User: The binder covers a surface of TusB, a sulfurtransferase complex subunit, formed by its last strand and the neighbouring helices and loops.

Target: MHVGFILTKTPSEEGFNTFLKFLKIYLGNTEVSIYLIGNGVYCFRSGHYVSEIIIEMLNDPNNSINMYVCRDDLKARGLTVDVFVNNVEQFITYDELVRDIMENIDQVLSF

Starting minibinder: RRIKIFIFELDYDEDDGELELDDDMFLILIRALFKYLGKSVTRETIYKFKDKNIKVKIEDNFLIVIMKK

Modelled complex:
Amino acid sequence: MHVGFILTKTPSEEGFNTFLKFLKIYLGNTEVSIYLIGNGVYCFRSGHYVSEIIIEMLNDPNNSINMYVCRDDLKARGLTVDVFVNNVEQFITYDELVRDIMENIDQVLSF
Amino acid sequence: RRIKIFIFELDYDEDDGELELDDDMFLILIRALFKYLGKSVTRETIYKFKDKNIKVKIEDNFLIVIMKK
Repeated sequence: MHVGFILTKTPSEEGFNTFLKFLKIYLGNTEVSIYLIGNGVYCFRSGHYVSEIIIEMLNDPNNSINMYVCRDDLKARGLTVDVFVNNVEQFITYDELVRDIMENIDQVLSF
Repeated sequence: RRIKIFIFELDYDEDDGELELDDDMFLILIRALFKYLGKSVTRETIYKFKDKNIKVKIEDNFLIVIMKK
């Protein structure tokens, strides 16, 4: 089973906490993809204290987590992919995002 | 053959106690999804959308779009 999470909100917003709760439920038994768009591109940056949570999950060999970010949403906020605590692949358009999900993902949760 | 599910967390409006799709980014995603499916929706029509291959419902604080292939 392959589940996708779309993050649209910053780590200070309530939706991020809900995202973390669902992420912990799916980890260990499920392949996970995380898509960062909009203000969600602020998540998982180096030096941010909530990023410690994702680092722990990434270091667990039982977990399979892939991360993707919208290039234009990064650029609009003056960010580059180097800000993230892990390797993050870039995509360009939301149509590209939907296509990837429809081809590869069984369930998508958006926060 | 396969079932796809999109789930969107709705914001609870403490002033009137209703769950609403107020997030502009979610609306953009929903429009991109329905564009892929060859359909169109608005904020006002998404909750009542009906199609033989697409079901939209609300459970708890989530908007759920269920699709068959």

How do they meet?

Reply: Every structure here is modelled, and every binding outcome is predicted from that modelled interface, not measured. The binder's first strand pairs with target V108 and S110, while binder F6 rests against target I101, M102 and V108. The binder's helix covers target T8, Y94 and V98.

User: Verdict on the first step, L33I+K48S+F49Y+K57E?

Reply: Predicted neutral, so the start remains the running best. Binder L33 grazes target V98 and M102, whereas I33 settles against V98 and I101, with no evident net benefit. The other swaps make no lasting target contact.

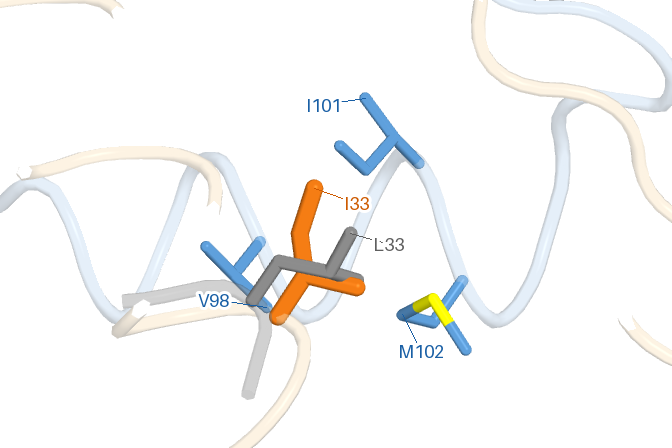
L33I near target V98, I101 and M102, with the old side chain gray, the new one orange and target residues blue. Only one of the repeated predictions is pictured each time, with dashes for its possible hydrogen bonds; the text counts only contacts that most of the models share.

User: Would you expect I28W to loosen the binder's hold?

Reply: No, the predicted hold is about unchanged, and the swap is dropped. Both side chains lean on target Y94. Elsewhere, binder L33 gains target M102, but binder L29 loses target I6 and I37, so the changes may cancel.

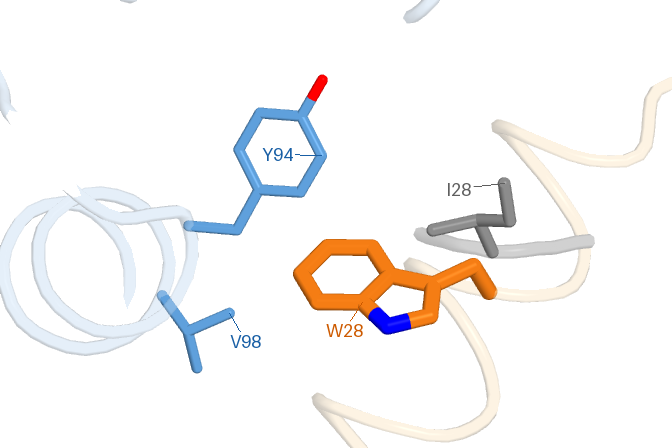
I28W beside target Y94 and V98.

User: Would F6L+D23Y+F26R strengthen the grip?

Reply: No, it weakens the predicted grip and is discarded. It shrinks binder F6, removes the acid pairing with target K9, and puts a charge where binder F26 meets target T8, S110 and F111. The variant cannot be placed reliably, and no single swap can be blamed.

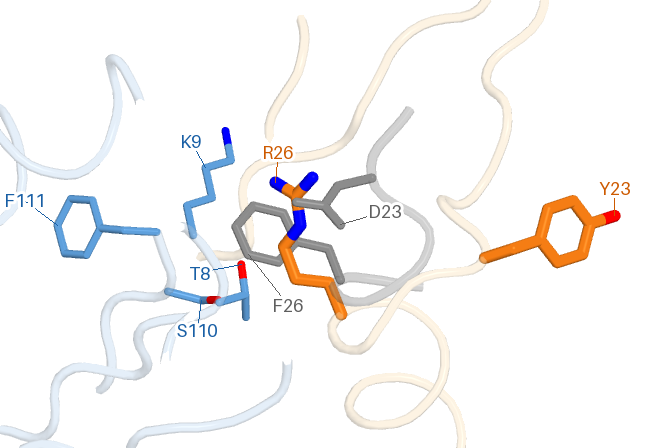
F26R and D23Y with target T8, K9, S110 and F111.

User: Should F26I go into the affinity-maturation round?

Reply: Optional; predicted binding seems unaffected, and it stays out. Isoleucine gives up the ring's contacts with target T8, S110 and F111, while binder D11 gains a salt bridge to target K9. This ring appears dispensable.

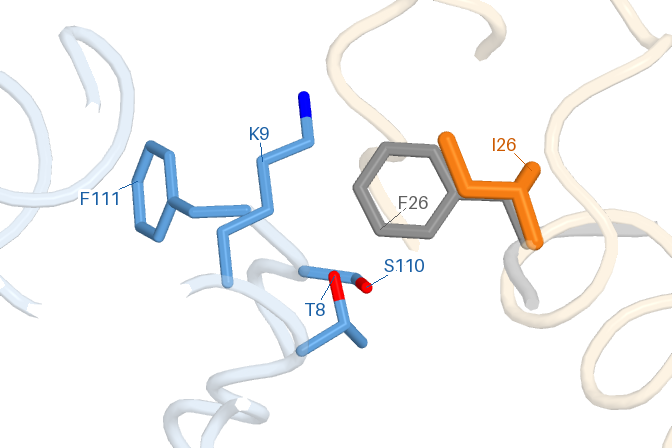
F26I with target T8, K9, S110 and F111.

User: Verdict on F6D+I7A+F26M+F62P?

Reply: Strongly detrimental in the prediction, and rejected. No dependable binding arrangement emerges. Plausibly, aspartate suits F6's greasy site poorly, alanine loses I7's reach to target L109, and proline disturbs the binder strand touching target F22, but these effects are not separated.

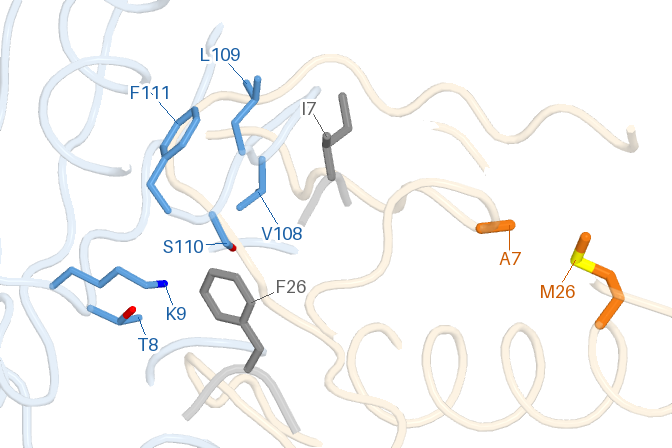
F26M and I7A, overlaid on the earlier pose, near target T8, L109 and F111.

User: Would you expect F6N alone to loosen the hold?

Reply: Yes, the predicted hold loosens greatly, so the start stays. The new contacts are uncertain, but a small polar amide probably cannot replace a ring against target I101, M102 and V108. This step shows that binder position 6 matters by itself.

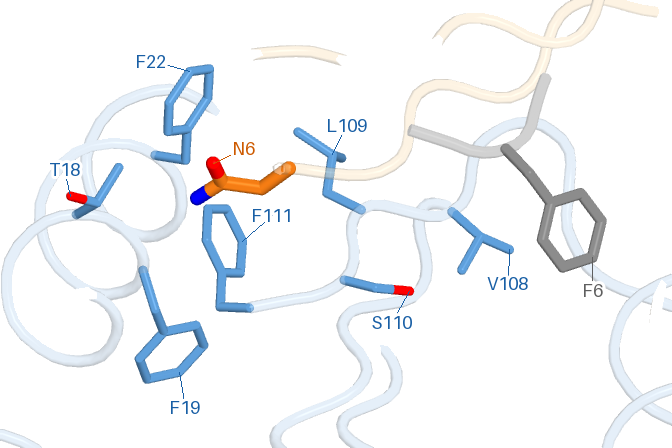
F6N, overlaid on the earlier pose, with target V108, L109 and S110.

User: Would A32M strengthen the grip?

Reply: Yes, it strengthens predicted binding and becomes the running best. Alanine only brushes target D95 and V98; methionine reaches target M102, probably burying more nonpolar surface. The binder also shifts, with its D11 replacing its D23 as the partner of target K9.

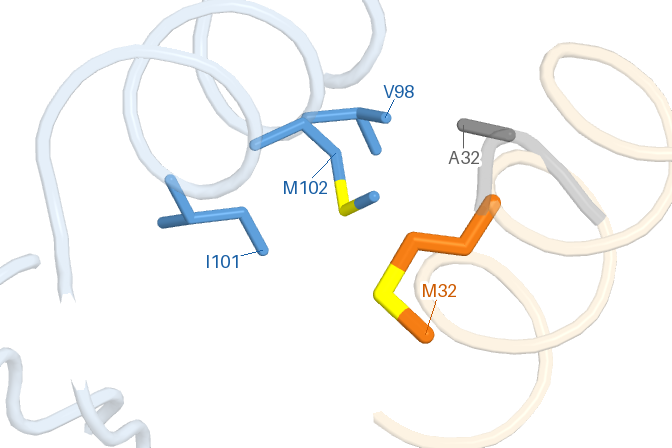
A32M near target V98, I101 and M102, with the old binder overlaid on the new pose.

User: Should E9L+M25Q+F26H+M32V go into the maturation round?

Reply: Yes; it seems to boost predicted binding, and the whole set carries forward. Binder L9 keeps the backbone bond to target S110 and contact with F111, without glutamate's charge. Binder Q25 hydrogen-bonds to target S110, where methionine simply rested. Binder V32 touches target V98 as well as M102, while position 26 has no stable contact before or after. The credit cannot be divided.

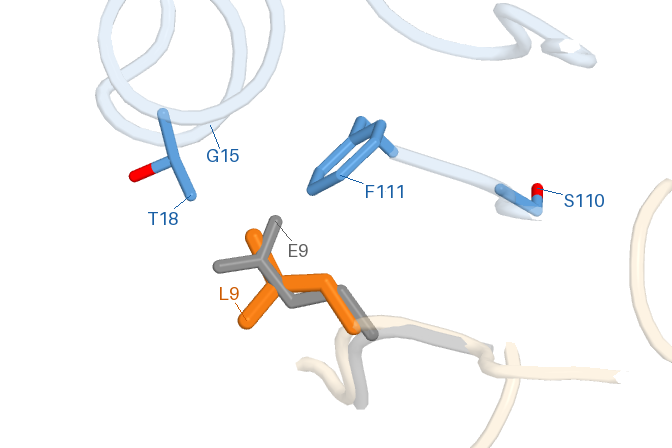
E9L among target G15, T18, S110 and F111.

User: Verdict on K69V?

Reply: Beneficial, as predicted, making a new running best. Lysine has no persistent contact, and valine merely skims target M102. The gain may be indirect, since binder F6 regains target I101 and M102.

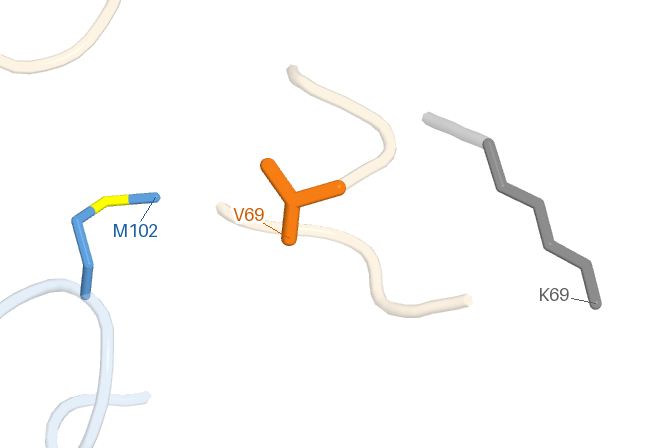
K69V near target M102, with the old binder overlaid on the new pose.

User: Would you expect I5V+I7V+L9T+L27S to loosen the hold?

Reply: Yes, the modelled hold loosens, so these are dropped. Strand pairing survives, as do contacts with target L109, F111 and Y94, but smaller or more polar side chains probably cover them less well. Binder F62 also loses target F22.

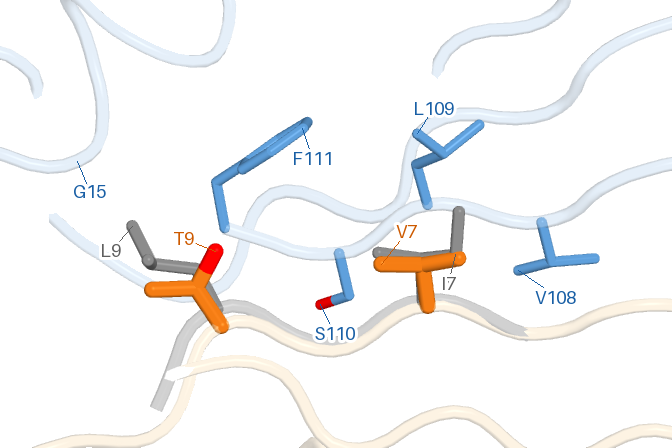
I7V and L9T along target V108, L109, S110 and F111.

User: Would R2Y+I5L+F6M+Q25Y strengthen the grip?

Reply: No, the computed grip weakens, and the running best stands. Binder Y2 trades a salt bridge with target D106 for a hydrogen bond, L5 keeps its backbone pairing, and M6 lacks the ring's contact with target M102. Binder Y25 leaves target S110 for T8, G38, R77 and Y94 as the pose shifts. Any of these could contribute.

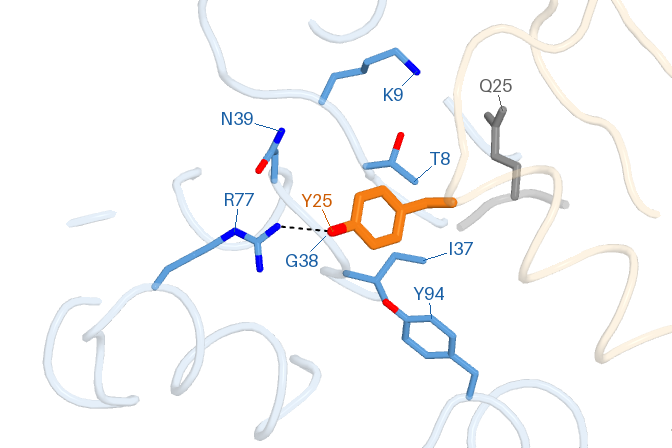
Q25Y among target T8, G38, R77 and Y94.

User: Should V32K go into the maturation round?

Reply: No; it seems to undermine predicted binding, so valine stays. Lysine leaves target V98 and M102 to lie against Y94 and pair with D95, and the binder moves. The new salt bridge apparently cannot repay the lost hydrophobic contact.

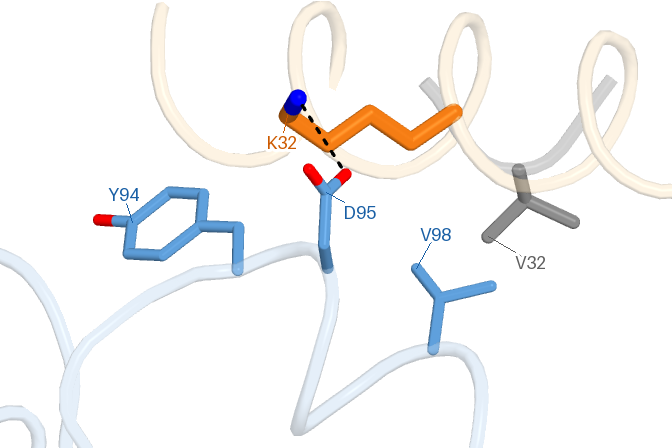
V32K near target Y94, D95 and V98, with the old binder overlaid on the new pose.

User: Verdict on R2Q?

Reply: Neutral by prediction, and not kept. The salt bridge to target D106 fades to a glancing touch, while binder V69 settles onto target M102. That bridge seems expendable.

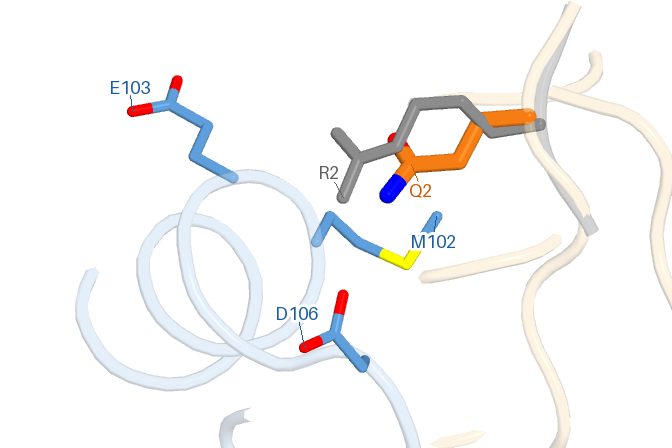
R2Q near target M102, E103 and D106.

User: Would you expect R1S+I5T+L37M to loosen the hold?

Reply: No, it tightens the predicted hold and becomes the running best. Binder T5 keeps isoleucine's backbone bond to target V108, and positions 1 and 37 have no settled target contact either way. The contacts do not explain this gain.

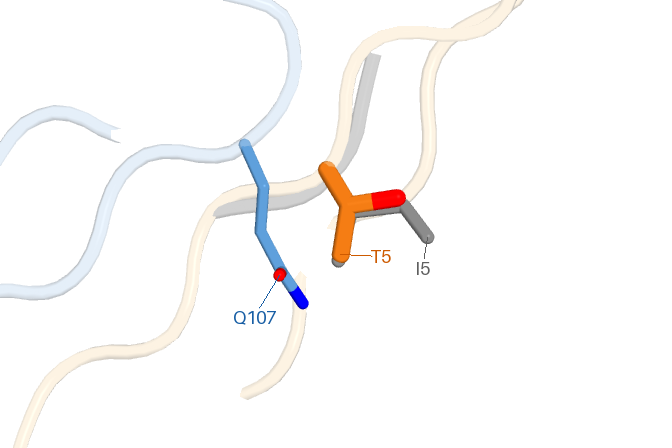
I5T beside target Q107.

User: Would D22N+D23N+I30V strengthen the grip?

Reply: No, predicted binding stays roughly where it was, so these are left out. Binder N22 loses aspartate's salt bridge to target K9 but keeps the hydrogen bond to target T8, which may suffice. Binder positions 23 and 30 remain unengaged.

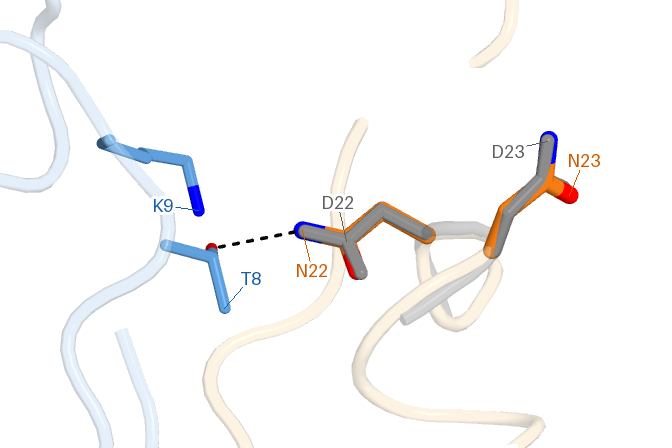
D22N and D23N near target T8 and K9.

User: Should I7L go into the maturation round?

Reply: Optional; computed binding seems unaffected, and isoleucine stays. Leucine, similarly sized and nonpolar, preserves the backbone bonds to target V108 and S110 and the contact with L109.

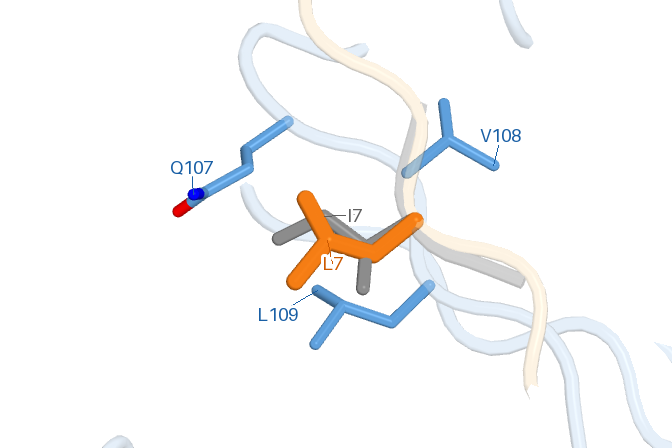
I7L beside target Q107, V108 and L109.

User: Which design is best overall?

Reply: The one carrying R1S+I5T+E9L+M25Q+F26H+A32V+L37M+K69V, predicted to bind far better than the start, with a confidently modelled interface.

Its sequence: SRIKTFIFLLDYDEDDGELELDDDQHLILIRVLFKYMGKSVTRETIYKFKDKNIKVKIEDNFLIVIMKV

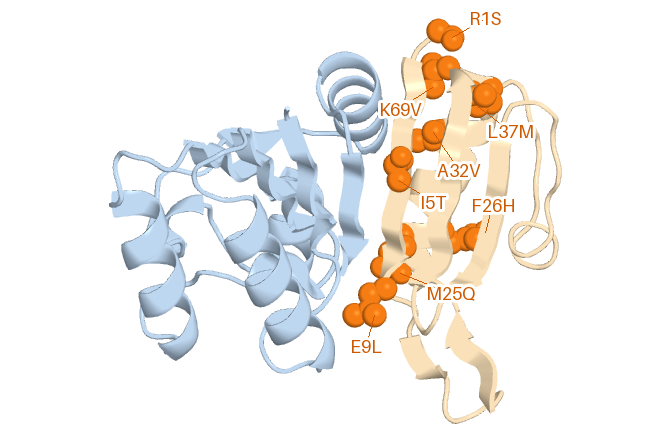
The final complex, with the target pale blue, the binder pale orange and side chains that differ from the start as orange spheres.

User: What does this target want from a binder?

Reply: The predictions favor a strand paired with target V108 and S110 through the backbone of binder positions 5, 7 and 9, plus hydrophobic cover for target V98, I101 and M102. The clearest preferences are phenylalanine at binder position 6 and a nonpolar residue, methionine or valine, at 32. Valine also beats lysine at 69, and isoleucine or leucine serves at 7.

Binder T5, L9 and Q25 are supported only as parts of combined swaps. Binder L27, I28 and R31 cover target Y94 in the final model, and binder Y36 adds cover over target V98 and M102.

The predictions argue against a small polar residue at binder position 6, lysine at 32, and trimming 5, 7, 9 and 27 together. Salt bridges from binder positions 2 and 22 appear to matter less than keeping the target's nonpolar patch covered.